User: A glycine in a loop of my target, a glycoside hydrolase family protein from Enterobacteriaceae, offers its bare backbone to a nanobody.

The target sequence is MDIKTRLIDYEGSRAYQTRMGYFRNNKYYPYKDSEGLLTVGFGHKVLQGENFNNGITEIDAIRLLEKDIAIAENQLTKL

The starting nanobody is EVQLQASGGGLVQPGGSLRLSCAASGIHSVILSMSWYRQAPGKQREVVATITFRGRTNYQDSVEGRFTISRDMAKNTVYLQMNSLKPEDTAVYFCNARVLSGGFQNYWGQGTQVTVSS

A model of the two together, with the target as the first chain:
Amino acid sequence: MDIKTRLIDYEGSRAYQTRMGYFRNNKYYPYKDSEGLLTVGFGHKVLQGENFNNGITEIDAIRLLEKDIAIAENQLTKL
Amino acid sequence: EVQLQASGGGLVQPGGSLRLSCAASGIHSVILSMSWYRQAPGKQREVVATITFRGRTNYQDSVEGRFTISRDMAKNTVYLQMNSLKPEDTAVYFCNARVLSGGFQNYWGQGTQVTVSS
Repeated sequence: MDIKTRLIDYEGSRAYQTRMGYFRNNKYYPYKDSEGLLTVGFGHKVLQGENFNNGITEIDAIRLLEKDIAIAENQLTKL
Repeated sequence: EVQLQASGGGLVQPGGSLRLSCAASGIHSVILSMSWYRQAPGKQREVVATITFRGRTNYQDSVEGRFTISRDMAKNTVYLQMNSLKPEDTAVYFCNARVLSGGFQNYWGQGTQVTVSS
């Protein structure tokens, strides 16, 4: 399954992050969103103990997204 | 700004059907799931049905087999088809979107009243 195909605004997110300097040199760098939450890639909140200050590749950003999706899917099984 | 617009509620006889719609706008992040909740007077809000990013559905036991959640990805709209309605389904129905944006964020729509009475 191609997760990029399922993203609502993959290209818009990349364009925004490029314009803001958060995506550069083919890497995603952490930034604070409008709520002040430290974020990297496709909405991943940077957790205590994580360090992405050297940037992450798109492959790694997608892996974080897949992990976050899996967490959300697992929380559904408790209905 | 994320906005959820719920509609389709109304008054219906027992055994009747209604279709609720929830249109999402202003979403530029990953929608992890969209859900319908309901709240009857004097009761806690409860989840009725959920559809996930990958299309998996889950239903409260009391509505399974009678209610169907579905979505239109092109319109960012989720639907709840409610068949074989019972008086105990009477409630205000709310839609919710769980979005991945600086972690997990929840957005709520305004409620739409569903009343099932003879």

How does it sit?

Reply: Its CDR3 hydrogen-bonds to that glycine, Gly43, while CDR1 and CDR2 lie against target helices. Numbering is sequential along each chain, not an antibody scheme. Every structure and binding outcome here is a computer prediction rather than a measurement.

User: Each swap is in the nanobody, made on the current lead, the best design so far. First come Leu32 to Gln in CDR1 and Thr50 to Leu in CDR2. Leu32 rests on target Ile69 and Ala72, Thr50 on target Leu76. Can these be regarded as beneficial?

Reply: No, they are predicted to be highly detrimental. No reliable binding arrangement emerges. Polar glutamine may suit that greasy patch poorly, or leucine may crowd target Leu76.

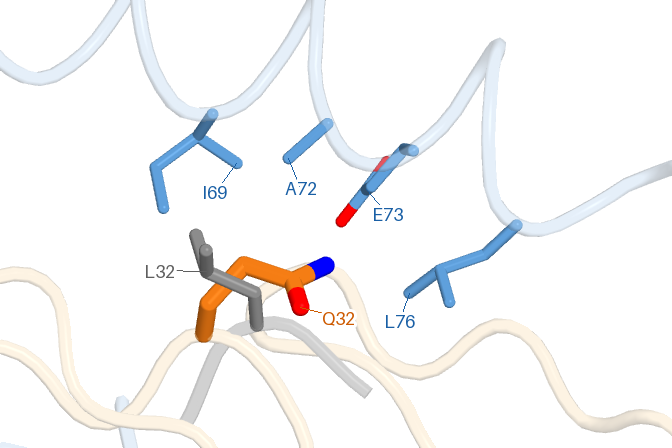
Leu32 to Gln near target Ile69 and Ala72, with the old side chain gray, the new one orange and target residues blue. Each close-up shows one of several predicted models, with close polar atoms joined by dashes; only those that persist from model to model count as bonds in the text.

User: Next are Asn58 to Leu in CDR2 and Arg98 to Leu in CDR3. Asn58 grazes target Leu76 and Leu79; Arg98 hydrogen-bonds to target Gln75. Is this mutant better, worse or the same?

Reply: About the same in predicted binding, so the start remains the lead. Leu58 settles against target Leu76, while Leu98 only brushes target Ala72. Added hydrophobic contact may offset the lost hydrogen bond.

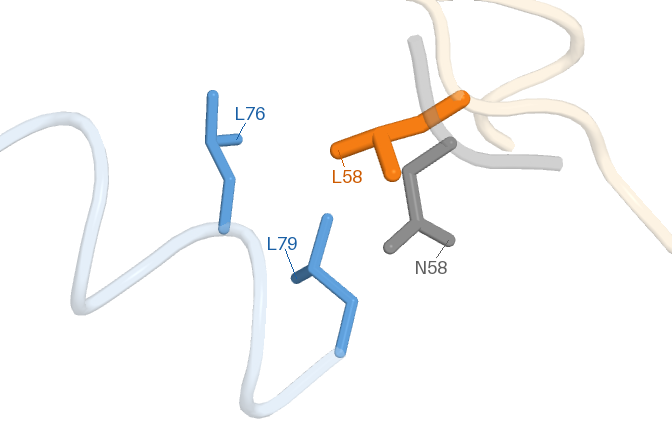
Asn58 to Leu beside target Leu76 and Leu79.

User: Would you expect Phe53 to Gly in CDR2, with Ser101 to Asn in CDR3, to destabilise the complex? Phe53 covers target Ile3, Arg6 and Ile69; Ser101 skims target Asp33 and Gly43.

Reply: Yes, it is likely destabilised severely. The model cannot place this mutant with confidence. Removing a ring that bridges two helices is the likelier cause, though the swaps are not separated.

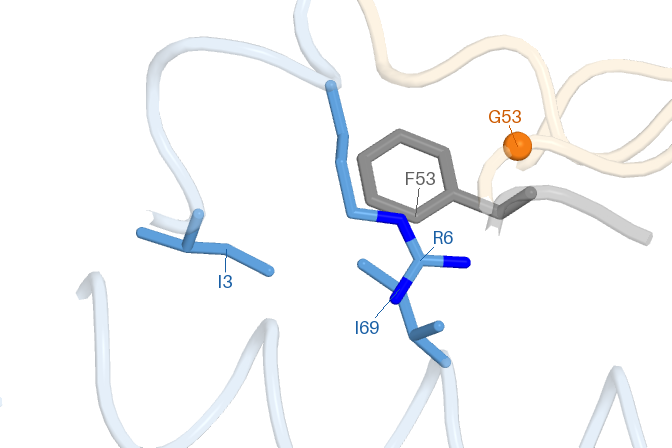
Phe53 to Gly near target Ile3, Arg6 and Ile69.

User: Is Ser33 to Gly in CDR1, with Arg54 to Leu in CDR2, beneficial? Ser33 has no lasting contact, and Arg54 hovers by target Ile3, Arg6, Glu66, Ile69 and Glu73.

Reply: Yes, it is predicted to be, and this becomes the current lead. Gly33 grazes target Leu76. Leu54 lies against target Glu73, which gains backbone hydrogen bonds with binder residues 53 and 54, and binder Asn58 reaches target Thr77. Shedding a positive charge near target Arg6 may let CDR2 sit closer, though Gly33 could contribute too.

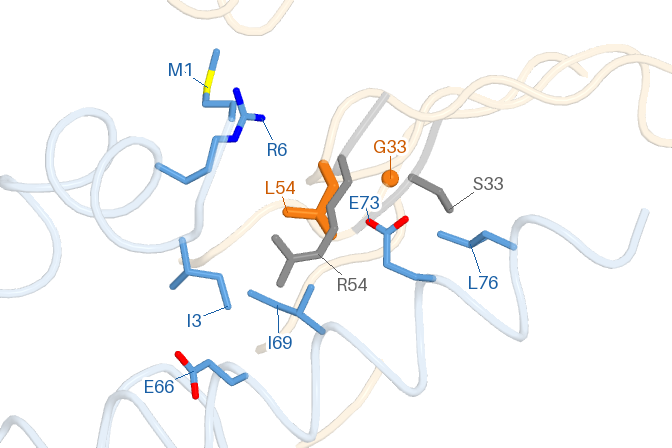
Arg54 to Leu and Ser33 to Gly, with target Arg6, Ile69, Glu73 and Leu76.

User: Take Ile31 to Leu in CDR1 and Leu100 to Arg in CDR3. Ile31 has no regular partner; Leu100 nestles against target Gly43 and Asp68. Better, worse or the same?

Reply: Far worse by prediction, with no dependable placement on the target. Arginine could pair with target Asp68, but may be too long for the space leucine fills.

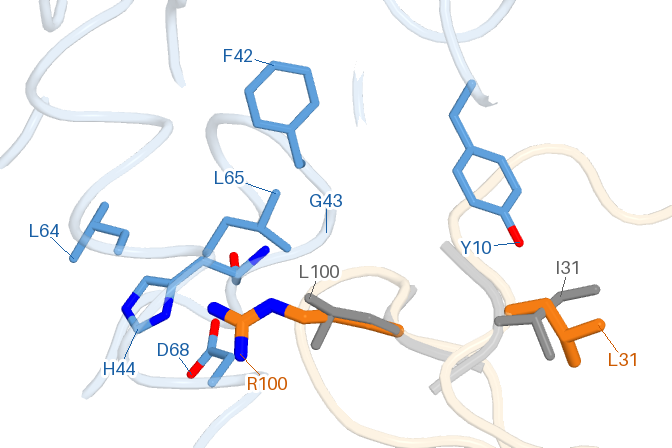
Leu100 to Arg and Ile31 to Leu, overlaid on the lead's pose near target Tyr10, Gly43 and Asp68.

User: Would Asn58 to Asp with Arg98 to Glu destabilise the complex? Asn58 now touches target Thr77 and Leu79, hydrogen-bonding to the former's backbone, and Arg98 still bonds to target Gln75.

Reply: Yes, probably by a lot, and no convincing complex forms in the model. The earlier leucines were tolerated here, so placing negative charge near hydrophobic target Leu76 and Leu79 may be the trouble.

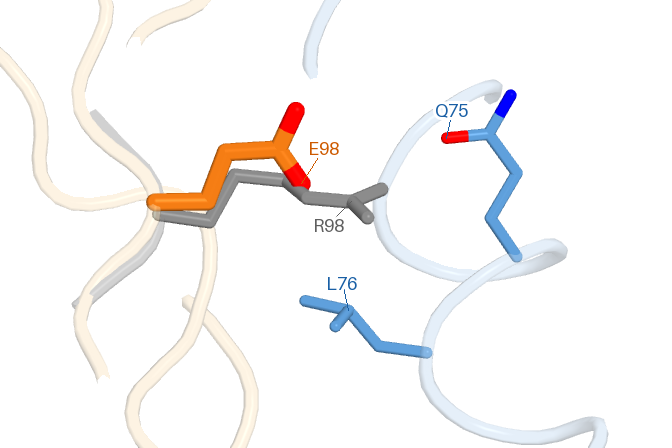
Arg98 to Glu, overlaid on the lead's pose by target Gln75 and Leu76.

User: Can Phe53 to Asp with Arg98 to Ser be considered helpful? The ring lies on target Arg6 and Ile69, and the arginine holds target Gln75.

Reply: No, the predicted harm is large, and the pose is again uncertain. Aspartate might attract target Arg6 but cannot cover Ile69 as a ring does. Ser98 may share the blame.

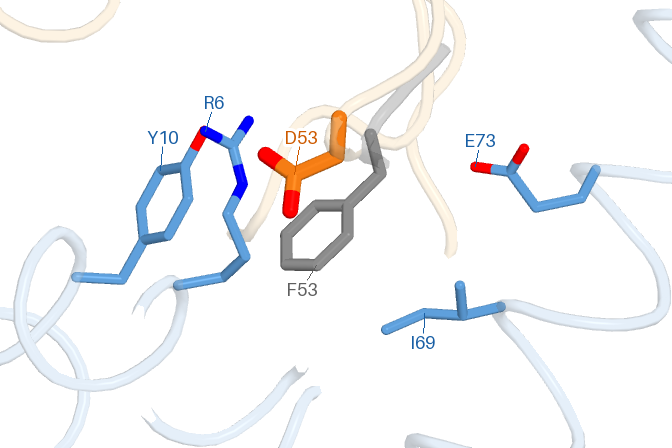
Phe53 to Asp, overlaid on the lead's pose near target Arg6, Ile69 and Glu73.

User: How does Gly33 to Asp with Leu100 to Ile compare? Gly33 just reaches target Leu76, and Leu100 sits on target Gly43 and Asp68.

Reply: Predicted binding is much worse. Ile100 keeps those partners and adds target Leu65, but binder Asp33 finds no stable contact and binder Asn58 stops leaning on target Thr77. An unpaired charge near target Leu76 could be costly, as could isoleucine's different branching.

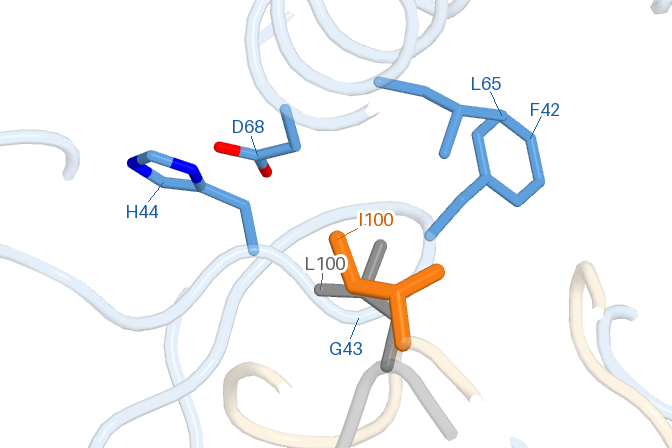
Leu100 to Ile among target Gly43, Leu65 and Asp68.

User: Would you expect Ile31 to Leu, with Phe104 to Gln in CDR3, to destabilise the complex? Ile31 is still unengaged, while Phe104 leans on target Asp68 and Ile71.

Reply: No, the complex is likely stabilised, and both swaps enter the current lead. Leu31 reaches target Ile8, and Gln104 hydrogen-bonds to target Gln75. A new hydrophobic contact and well-matched amides plausibly outweigh the lost ring. It also suggests Arg100 was the problem in the earlier Leu31 mutant.

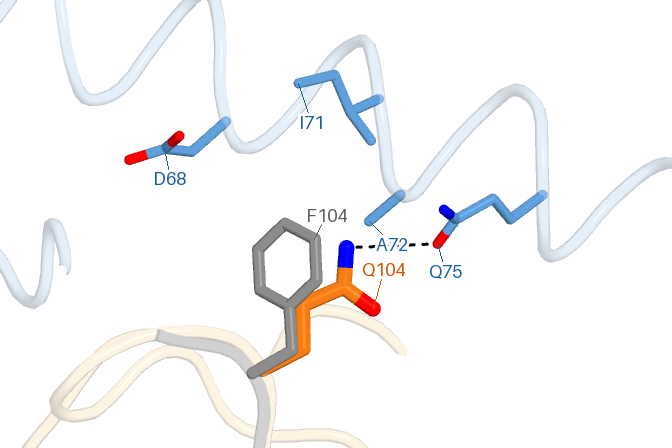
Phe104 to Gln with target Asp68, Ile71 and Gln75.

User: Are Val30 to Trp in CDR1 and Ser101 to Phe beneficial? Val30 meets target Leu7 and Leu65; Ser101 skims target Asp33, Leu37 and Gly43.

Reply: No, they are computed to be strongly detrimental. Trp30 adds target Ile3, Arg6 and Tyr10, and Phe101 lies on target Asp33 and Glu35, but binder Phe53 loses its backbone hydrogen bond to target Arg6. The extra bulk may disturb the existing fit.

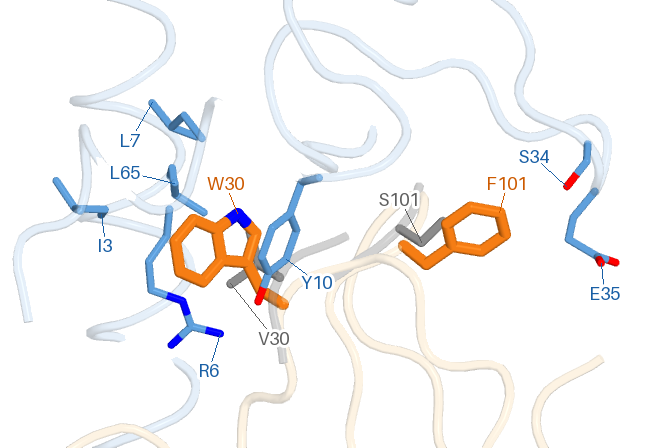
Val30 to Trp and Ser101 to Phe, with target Arg6, Leu7, Tyr10, Glu35 and Leu65.

User: Is Leu31 to Asp, with Arg56 to Ser in CDR2, better, worse or the same? Leu31 touches target Ile8, and Arg56 lies along target Thr77.

Reply: Worse, the model predicts. Asp31 lets go of target Ile8. Ser56 hydrogen-bonds to target Glu73, but the backbone of binder Phe53 no longer does. The new bond probably fails to repay those losses.

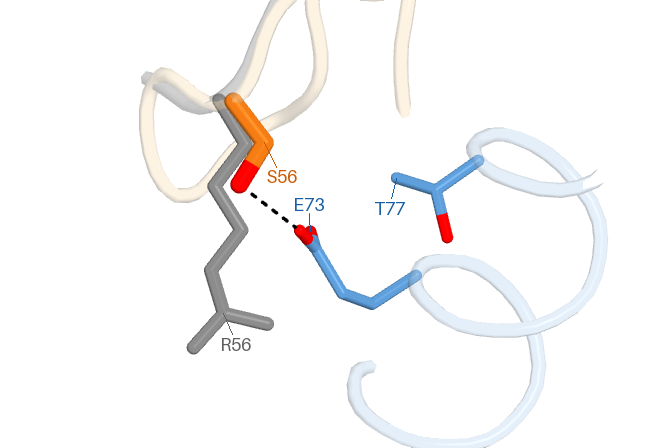
Arg56 to Ser beside target Glu73 and Thr77.

User: Would Leu31 to Ile with Leu32 to Ile destabilise things? These leucines rest on target Ile8, and on Ile69 and Ala72, respectively.

Reply: Yes, the expected loss is large. Ile31 only grazes target Tyr10, and Ile32 keeps target Ala72 but loses Ile69. Isoleucine branches nearer the backbone, so it may lack leucine's reach despite being equally greasy.

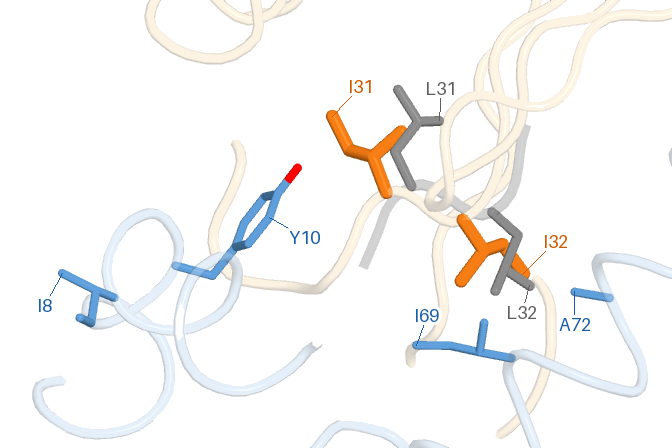
Leu31 to Ile and Leu32 to Ile near target Ile8, Tyr10, Ile69 and Ala72.

User: Can Leu54 to Tyr with Asn58 to Gly be regarded as beneficial? Leu54 engages target Glu73, and Asn58 holds target Thr77 and Leu79.

Reply: Yes, predicted binding improves, making this the current lead. Tyr54 keeps the backbone bond to target Glu73 and spreads over Arg6 and Ile69. Gly58 merely brushes target Leu79, while binder Arg56 gains a salt bridge with target Glu73. The broader ring and that charge pair likely outweigh the lost asparagine contacts.

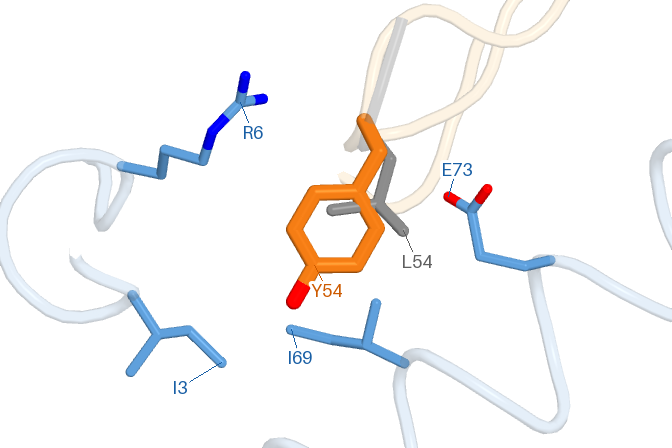
Leu54 to Tyr with target Arg6, Ile69 and Glu73.

User: What about Tyr59 to Phe in CDR2, with Leu100 to Arg? Tyr59 skims target Leu79, and Leu100 still sits on target Gly43 and Asp68. Better or worse?

Reply: Far worse in the prediction. Phe59 contacts little, as before. Arg100 forms a salt bridge with target Asp68 and bonds to the Gly43 backbone, but binder Gly102 and Gly103 lose their backbone bonds to that glycine, and binder Arg98 releases target Gln75. The arginine seems to gain its partners by dislodging CDR3.

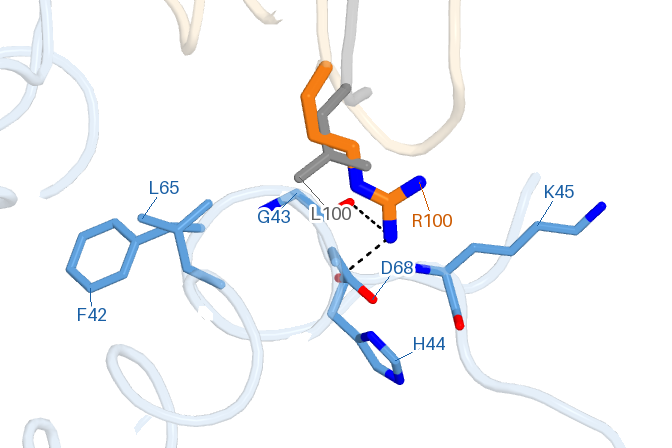
Leu100 to Arg beside target Gly43 and Asp68.

User: Would Tyr54 to Phe, with Gly102 to Glu in CDR3, destabilise the complex? Tyr54 covers target Arg6, Ile69 and Glu73; Gly102 pairs with the backbone of target Gly43.

Reply: Yes, likely by a wide margin. Glu102 loses that pairing and sits against target Asp33, which probably repels it. Phe54 trades target Arg6 for Ile3, and binder Arg56 loses its salt bridge, so either swap could matter.

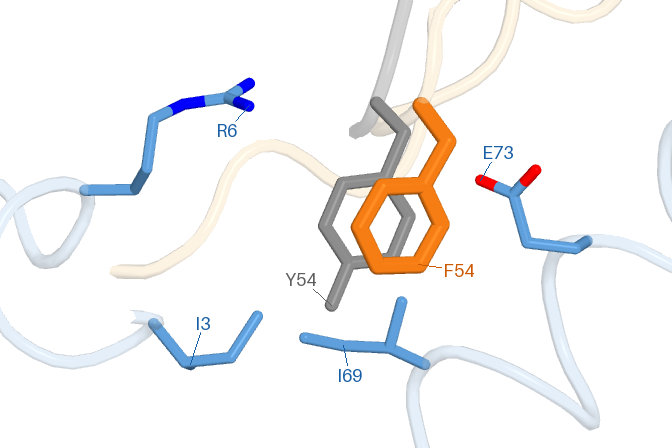
Tyr54 to Phe among target Ile3, Arg6, Ile69 and Glu73.

User: Is Ser35 to Asn in CDR1, with Phe53 to Pro, beneficial? Ser35 grazes target Leu76. Phe53 covers target Ile3, Arg6 and Ile69, with backbone bonds to Arg6 and Glu73.

Reply: No, it is modelled as very detrimental. Asn35 stays peripheral. Pro53 contacts target Ile69, Ala72, Glu73 and Leu76 without those bonds, and binder Thr50 leaves target Leu76. Lacking both an aromatic ring and a backbone NH, proline probably reseats CDR2.

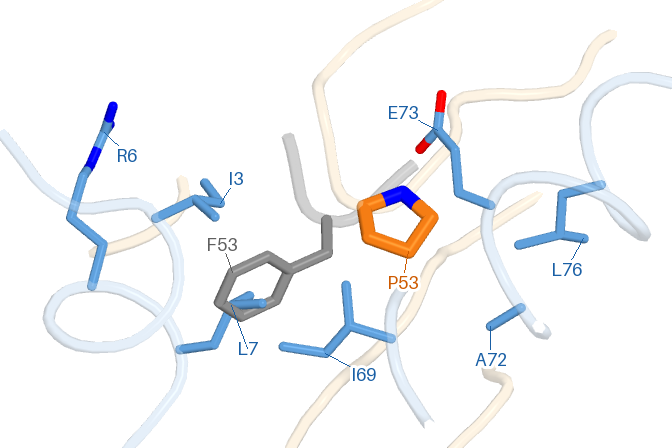
Phe53 to Pro with target Arg6, Ile69, Glu73 and Leu76.

User: How do Leu31 to Met and Leu100 to Phe compare with the lead? The leucines contact target Ile8, and Gly43 and Asp68, respectively.

Reply: They are predicted to be much worse, with no trustworthy pose. Phenylalanine may not fit between the target's loop and helix, though methionine's share is unknown.

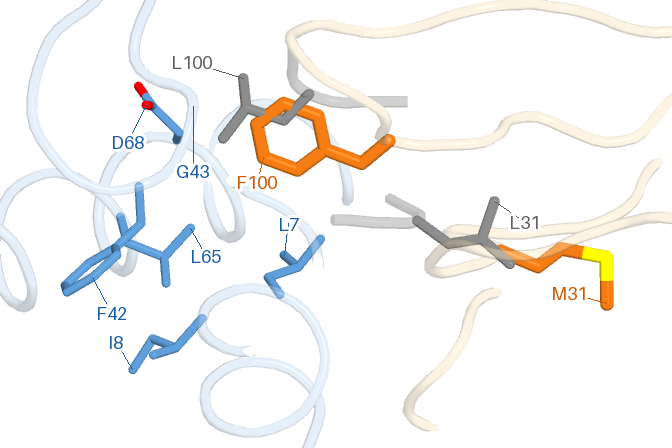
Leu100 to Phe and Leu31 to Met near target Ile8, Gly43 and Asp68.

User: Would you expect Arg56 to Tyr, with Gln105 to Val in CDR3, to destabilise the complex? Arg56 pairs with target Glu73 and hydrogen-bonds to Thr77; Gln105 brushes target Leu37.

Reply: Yes, it is likely destabilised. Tyr56 only skims those target residues, and Val105 makes no lasting contact. Losing arginine's salt bridge and hydrogen bond is the simplest explanation.

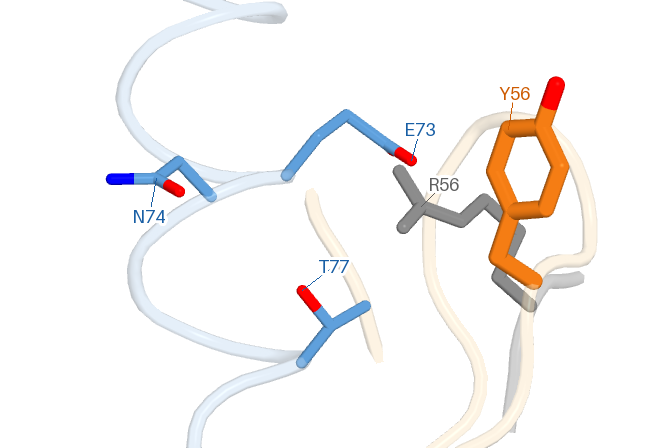
Arg56 to Tyr beside target Glu73 and Thr77.

User: Can Thr52 to Ser in CDR2, with Gly103 to Asp in CDR3, be regarded as beneficial? Thr52 hydrogen-bonds to target Glu73 and touches Leu76; Gly103 bonds to the backbone of target Gly43.

Reply: No, predicted binding falls sharply. Ser52 keeps the hydrogen bond but, lacking a methyl group, loses the packing. Asp103 gains a salt bridge with target Lys45 and gives up Gly43, apparently a poor trade, though serine may also cost something.

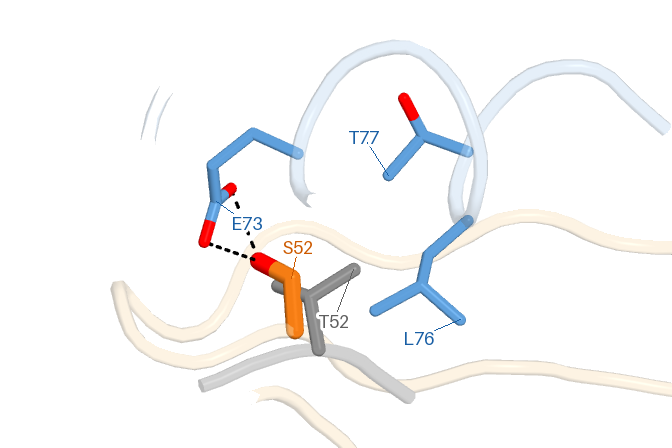
Thr52 to Ser near target Glu73 and Leu76.

User: Which design comes out best, and what does this target want?

Reply: The best carries Ile31 to Leu, Ser33 to Gly, Arg54 to Tyr, Asn58 to Gly and Phe104 to Gln. Its modelled interface is confident, and its predicted binding is far better than the start's.

Its sequence is EVQLQASGGGLVQPGGSLRLSCAASGIHSVLLGMSWYRQAPGKQREVVATITFYGRTGYQDSVEGRFTISRDMAKNTVYLQMNSLKPEDTAVYFCNARVLSGGQQNYWGQGTQVTVSS

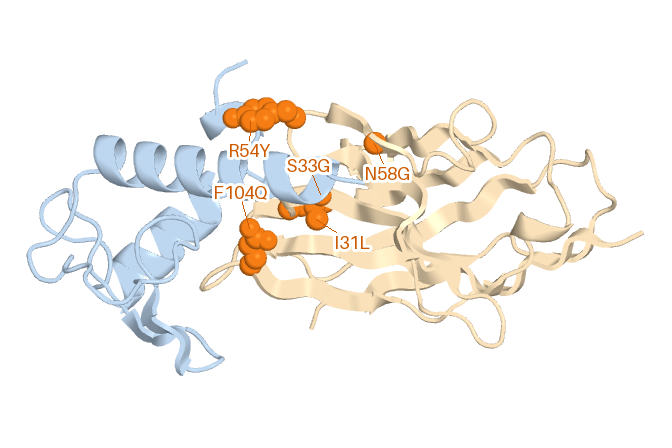
The final complex, with the target pale blue, the nanobody pale orange and changed side chains as orange spheres.

Since the swaps come in pairs, individual preferences are inferences. The predictions favor a CDR2 built around target Glu73, with Thr52, the backbone of residues 53 and 54, and Arg56 supplying polar partners, while the rings of Phe53 and Tyr54 cover target Arg6 and Ile69. In CDR1 they favor modest hydrophobic side chains: Val30 for target Leu7 and Leu65, Leu31 for target Ile8, and Leu32 for target Ile69 and Ala72. In CDR3 they favor Leu100 against target Gly43 and Asp68, glycines at 102 and 103 for backbone pairing, and Arg98 and Gln104 for hydrogen bonds to target Gln75.

They disfavor removing the ring at binder position 53, adding bulk at 30 or 100, placing acids near the target's hydrophobic patches or its Asp33, and gaining a salt bridge at the expense of the backbone bonds to target Gly43.